Student: The target is a peptidase inhibitor of family I36: MTVRRILRGAAALAFTATAVLTGAAQAQAEGGTWDGCPYGAVCVYPENVTPVNNPHPSHIFYSYGFHRVYNQFGNHWVFNNQYDGAVAELCKSVNTDCTESIPSQQGWYVDMTPINSLHLREHYQ

The starting design is a 63-residue minibinder: DDDFFDSDYKRSKPRMKIKDGKFYLRLRYPDGTEEIGEAEDQEARIKLFEMFMELYKEDKAKQ

Predicted structure:
């Protein structure tokens, strides 16, 4: 059985609905830098890091194709800040065996222990 | 097409999404219940992210 509950930031966290102070604000919309991950890039953060608290990706990838990663043990945030439906795949080999396919504008917290490459590719169709 | 809100629960780790200037977090528990948080500004986003990561860590500690 699946039960779904929605918590809204202003209500669920008792946020002071806030006077947004500005300046970096264009990163609020799609198309901006988020937690140090530039628009158009795919970013991997260090193990056990929460991006908002440490906005310093350990890897930033821009081009389509396979990108080798080494010794990424445990859970990492991977943020696909690409656009136009581009996909970021996590692959167990250097160019094959891809198991996670992260859509554009999403980040997943994933066990990267078996992962040896990321595959950036455009959306099919 | 947007599988972020799909109820396929095979993984109980958090995910985030950015859409229309809003930030979303989703955490699914092993029993199939889930939390979805929404934030519209930076302060809310930081607190929401920290809260969801604490929820995840607390759930893992019960295992």
């Amino acid at each position: 059985m699946t039960v779904r509950r929605i918590l809204r930031g202003a209500a669920a966290l008792a946020f002071t609905a806030t006077a947004v102070l500005t300046g970096a604000a264009q990163a609020q919309a799609e198309g901006g830098t988020w937690d140090g991950c530039p628009y158009g890039a795919v970013c991997v953060y260090p193990e056990n890091v929460t991006p908002v608290n440490n906005p310093h990706p350990s890897h930033i990838f821009y081009s389509y194709g396979f990108h080798r990663v080494y010794n990424q043990f445990g859970n990492h945030w991977v943020f696909n800040n690409q656009y136009d439906g581009a996909v970021a795949e996590l692959c167990k080999s250097v160019n094959t065996d891809c198991t996670e396919s992260i859509p554009s504008q999403q980040g997943w917290y994933v066990d990267m222990t078996p992962i040896n490459s990321l595959h950036l590719r455009e959306h099919y169709q | 097409d947007d599988d972020f809100f799909d109820s396929d629960y095979k993984r109980s780790k958090p995910r985030m999404k950015i859409k229309d200037g809003k930030f979303y977090l989703r955490l699914r528990y092993p029993d199939g219940t889930e939390e979805i948080g929404e934030a519209e500004d930076q302060e809310a986003r930081i607190k929401l992210f920290e809260m969801f990561m604490e929820l995840y860590k607390e759930d893992k500690a019960k295992q």

Where do they meet?

Tutor: Every structure and outcome here comes from a prediction model, and nothing is measured. The binder's first strand pairs with the target's backbone at Gln105, Gly107 and Tyr109. Its helix lies against target Trp34, Trp77 and Thr50 through Asn53, and its third strand runs along the target's N-terminal segment.

Student: The first round is E34V. Binder Glu34, on the third strand, pairs with the backbone of target Val3 and Arg5 and forms a salt bridge with Arg4.

Tutor: Predicted binding is about the same, so the starting design remains the baseline. The pose shifts and valine has no steady contact, suggesting that the salt bridge is dispensable.

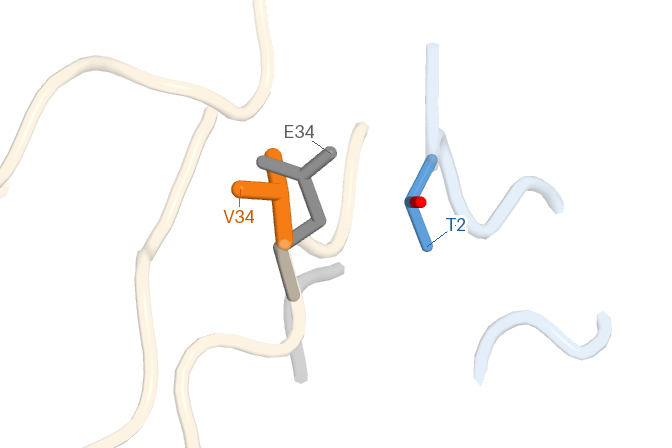
E34V near target Thr2, with the old binder laid onto the new pose; close-ups show old side chains gray, new ones orange and target residues blue. The close-ups each come from a single predicted structure, whose polar contacts are dashed; only those that persist from model to model count as bonds in the text.

Student: What about F5W? The binder's Phe5 sits in a loop and makes a backbone hydrogen bond to target Arg4.

Tutor: It comes out level in the prediction and is not kept. The binder shifts, and the larger ring finds no lasting partner.

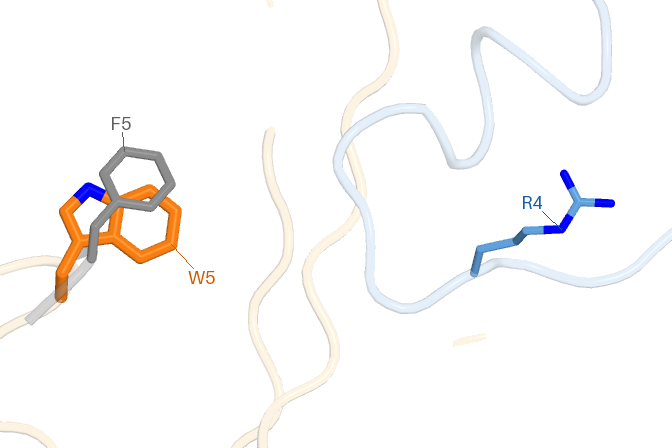
F5W beside target Arg4.

Student: R45G changes the binder's helix, where Arg45 packs against target Trp34 and Val52 and forms a salt bridge with Asp35.

Tutor: Predicted binding is far weaker, with no reliable pose. Glycine gives up both the packing and the charge pair, and it tends to destabilize helices. Any of these could contribute.

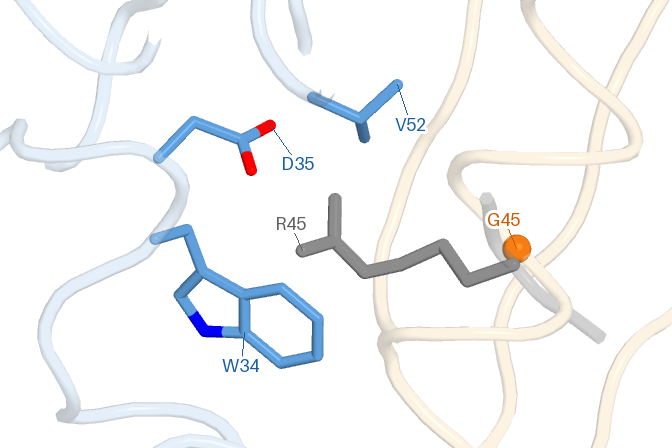
R45G laid onto the earlier pose, with target Trp34, Asp35 and Val52.

Student: And K47R? Binder Lys47 is on the same helix, without a steady target contact.

Tutor: The prediction hardly moves, and the baseline stays. Arginine keeps the charge and likewise makes no regular contact.

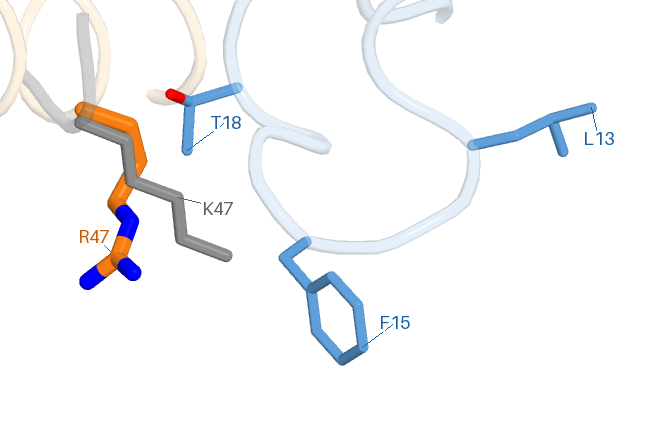
K47R with target Leu13, Phe15 and Thr18.

Student: Next is M53F. The binder's helical Met53 rests against target Thr50, Trp77 and Tyr109.

Tutor: This mutation is computed to be unfavorable. Phenylalanine touches the same residues, but the pose shifts and binder Tyr56 loses its hydrogen bond to target Asn75. That bond also disappears in neutral round one, so a likelier reason is that flexible methionine fits here better than a rigid ring.

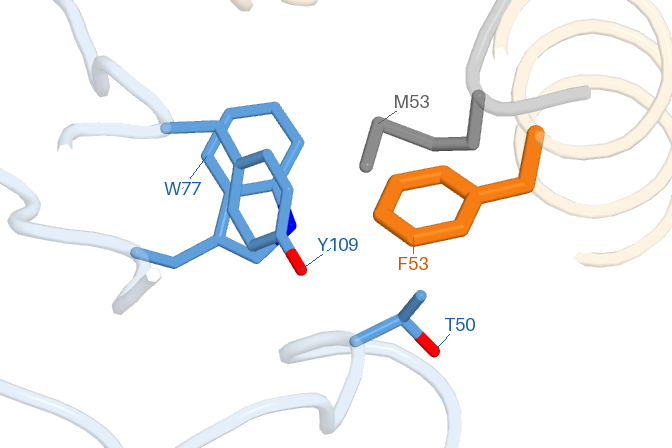
M53F against target Thr50, Trp77 and Tyr109.

Student: Round six combines I18K, E34Q, G37V and L48F. Binder Ile18 packs on target Trp34 and Phe79 and pairs with Gln105's backbone. Glu34 has its contacts from round one, Gly37 grazes target Leu7, and Leu48 has no steady partner.

Tutor: The variant is predicted to bind far more weakly, and its placement is uncertain. A charge against those aromatic rings is a plausible cause, though the combination leaves the blame open.

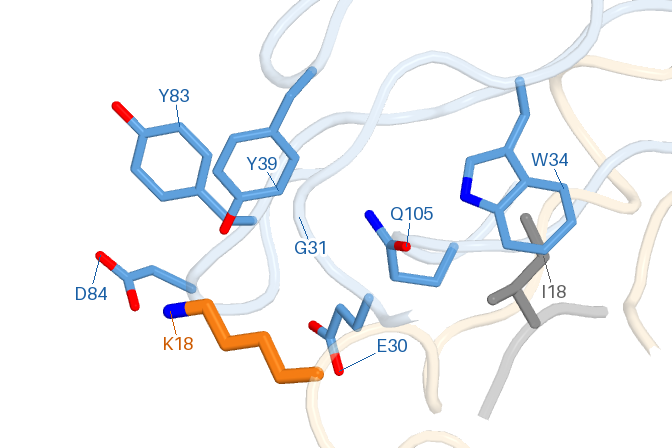
I18K laid onto the earlier pose, near target Trp34, Tyr39 and Gln105.

Student: What does G21R do? Gly21, in a binder loop, only brushes target Gln28, Ala29 and Glu30.

Tutor: It falls far behind in the prediction. The binder takes a different pose, with arginine packing on target Trp34 and Tyr39 and hydrogen-bonding to Gly32, Asn81 and Gln105. Extra contacts need not help: the original arrangement may depend on glycine's small size or backbone freedom.

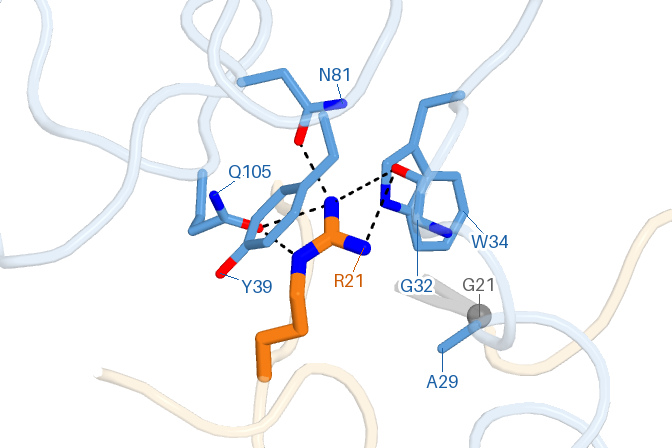
G21R with target Gly32, Trp34, Tyr39, Asn81 and Gln105, the old binder laid onto the new pose.

Student: Then come R15L, I18R, E34K and L48Y together. Binder Arg15 lies on target Trp108, Ile18 on Trp34 and Phe79, and Glu34 by Arg4, while Leu48 has no regular contact.

Tutor: Computed binding is much weaker, and no convincing pose emerges. As in round six, position 18 becomes charged, which fits a need for a hydrophobic residue there. However, both rounds also change positions 34 and 48.

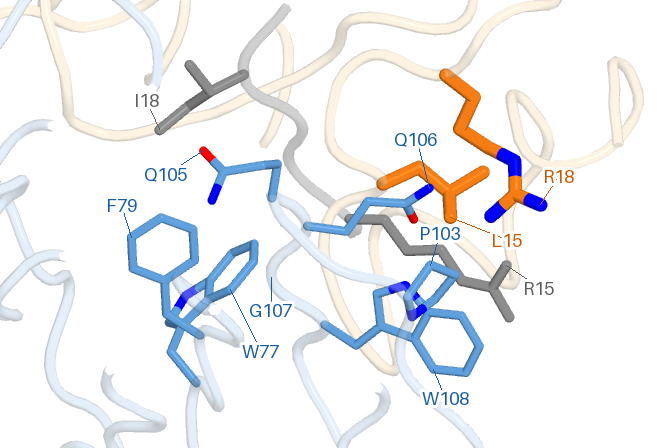
I18R and R15L laid onto the earlier pose, near target Phe79, Gln105 and Trp108.

Student: How about F4L? The binder's loop residue Phe4 leans on target Gln106.

Tutor: Predicted binding is essentially unchanged, so we still have the starting design. Leucine does not hold that contact, which apparently adds little.

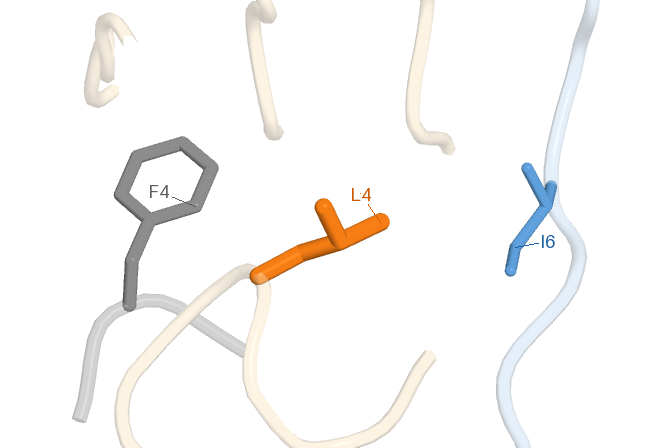
F4L near target Ile6, with the old binder laid onto the new pose.

Student: Round ten is E50N, on the binder's helix, where Glu50 packs against target Asn53.

Tutor: Predicted binding is stronger, and this becomes the baseline. Asn50 hydrogen-bonds to Asn53, although binder Tyr56 loses its bond to target Asn75. The shorter, neutral amide can both donate and accept hydrogen bonds, which probably suits the target's asparagine.

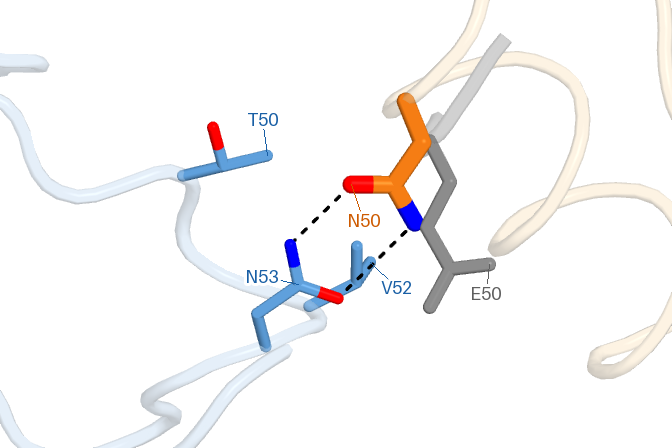
E50N with target Thr50, Val52 and Asn53.

Student: Onto that go S7D, M16F, E34I and I36K. Binder Ser7 has no steady contact, and Met16 packs on target Trp77 and Phe79 while pairing with Gly107. Glu34 and Ile36 pair with the target's N-terminal backbone.

Tutor: The result is a computed tie, leaving the baseline alone. In a shifted pose, Phe16 retains methionine's contacts, while the other three have no stable partner. The third strand's pairing looks expendable, unless gains and losses cancel.

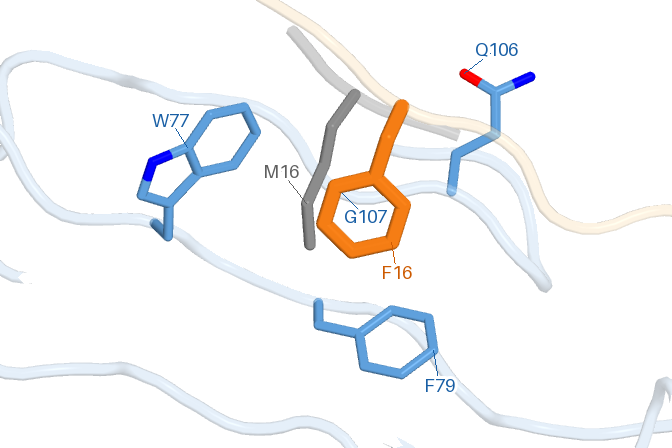
M16F with target Trp77, Phe79 and Gly107.

Student: And D41E? Asp41, in a binder loop, just grazes target Ala12.

Tutor: It is computed to be strongly unfavorable, with no dependable pose. The contacts do not explain such a large effect from a slightly longer side chain.

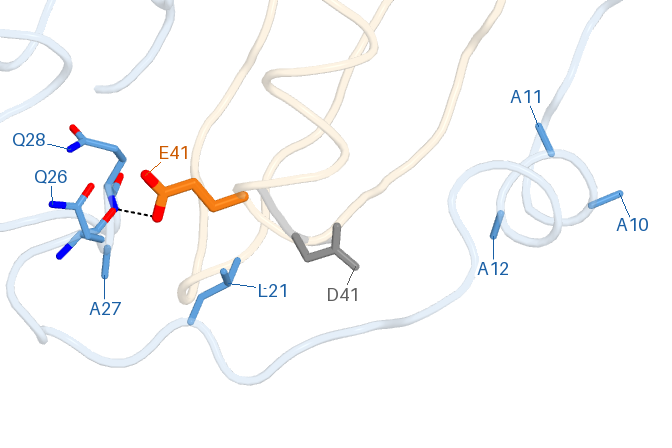
D41E near target Ala12, Leu21 and Gln26.

Student: Now take F4N, R15L, K22H and I46K. Binder Phe4 touches target Gln106, Arg15 touches Trp108, and Ile46 touches Val52. Lys22 has no steady partner.

Tutor: This set is predicted to bind more weakly. The pose shifts, Leu15 and Lys46 keep their predecessors' partners, and Asn4 and His22 have none. Binder Lys13 also leaves target Asn75 and Tyr109. Lysine may suit hydrophobic Val52 poorly, but no mutation is isolated.

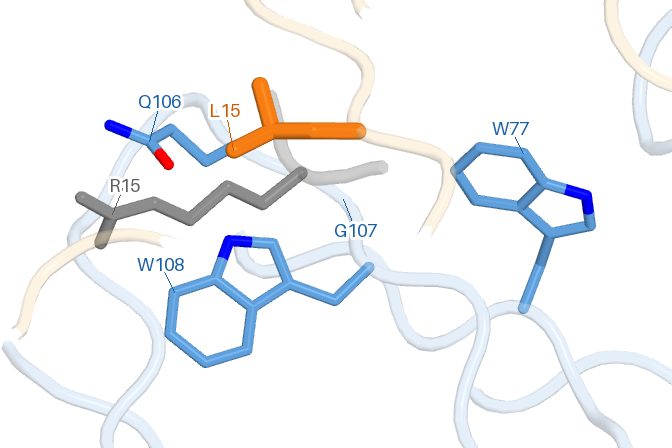
R15L with target Trp77 and Trp108.

Student: What of R11P, L25I, T33S and I36E? Binder Arg11 forms a salt bridge with target Glu100 and packs on Trp108. Leu25 touches Trp77, Thr33 brushes Val3, and Ile36 follows Arg4 through Leu7.

Tutor: They draw level with the baseline in the prediction and are not adopted. Pro11 loses its contacts and Ile25 only skims Trp77, while Ser33 hydrogen-bonds to target Arg5 and Glu36 forms a salt bridge with Arg4. These changes may offset each other or simply matter little.

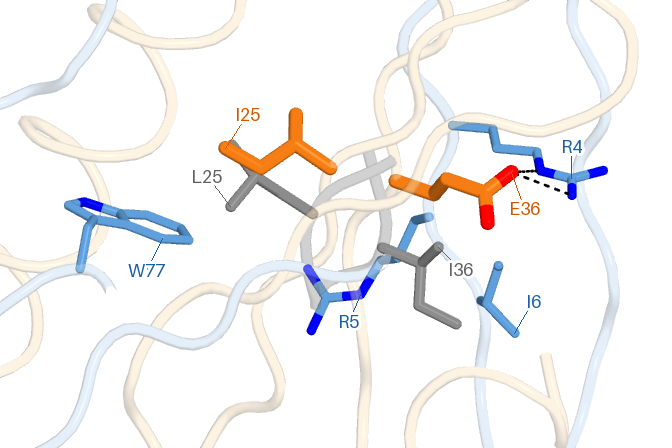
I36E and L25I with target Arg4, Arg5, Ile6 and Trp77.

Student: Round fifteen has D3W, M16F, D20S and E34D. Binder Asp3 hydrogen-bonds to target Gln106, Met16 lies on Trp77 and Phe79, Asp20 sits near like-charged Glu30, and Glu34 pairs with Val3.

Tutor: Predicted binding holds steady, as does the baseline. The pose shifts, Phe16 preserves the packing, and Ser20 makes a backbone hydrogen bond to Glu30. Trp3 and Asp34 make only glancing contact, perhaps offsetting any relief from charge repulsion.

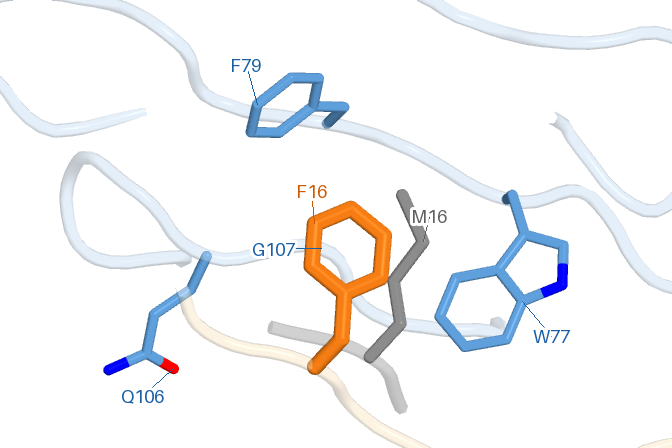
M16F beside target Trp77, Phe79 and Gln106.

Student: And P14I, M16F, K17R and M51E? Binder Pro14 packs on target Trp77 and Tyr109, pairing with the latter's backbone. Met16 lies on Trp77 and Phe79, Lys17 touches Gln106, and Met51 grazes Leu7.

Tutor: This combination comes out ahead in the prediction and is kept. The pose shifts, Ile14, Phe16 and Arg17 keep the same partners, and Glu51 has none. Isoleucine favors strands more than proline does, so it may steady the pairing. M16F also appears in two neutral rounds, and no single mutation can take the credit.

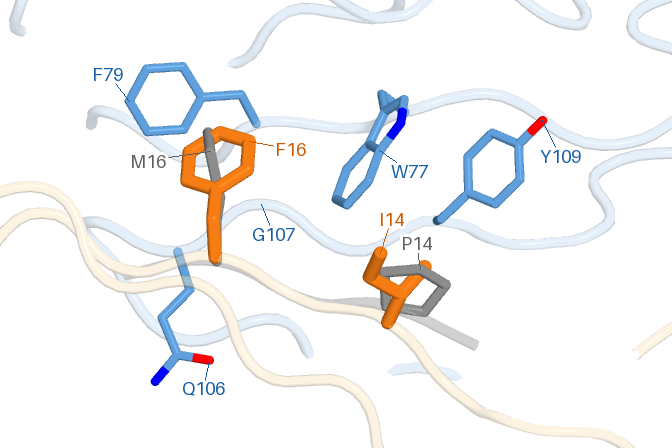
M16F and P14I with target Trp77, Phe79, Gly107 and Tyr109.

Student: Which design is best overall?

Tutor: That one, carrying P14I, M16F, K17R, E50N and M51E. It is predicted to bind more tightly than the start, with a confidently modelled interface: DDDFFDSDYKRSKIRFRIKDGKFYLRLRYPDGTEEIGEAEDQEARIKLFNEFMELYKEDKAKQ

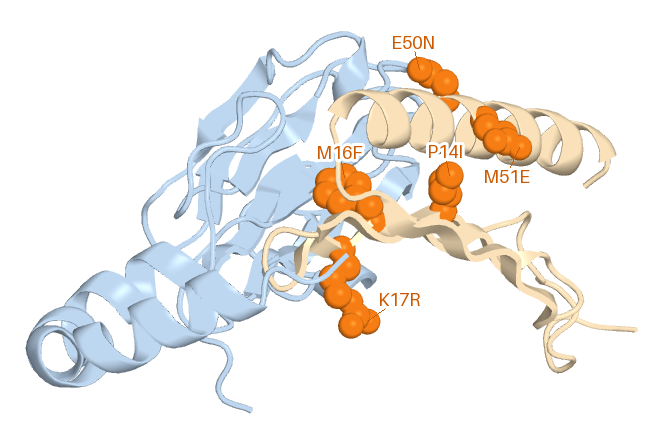
The final complex, with the target pale blue, the binder pale orange and the changed side chains as orange spheres.

Student: So what does this target want from a binder?

Tutor: The predictions favor a strand paired with target Gln105, Gly107 and Tyr109, with hydrophobic side chains at binder positions 14, 16 and 18 covering Trp34, Trp77, Phe79 and Tyr109. On the helix, they favor Arg45 by target Asp35, Asn50 by Asn53, and flexible Met53 against Trp77. Binder Ile46 and Phe49 supply packing around target Val52, though Phe49 is untested.

They argue against glycine at binder position 45, arginine at 21, glutamate at 41, phenylalanine at 53 and, less certainly, positive charge at 18 or 46. Contacts with the target's N-terminal segment seem to count for little.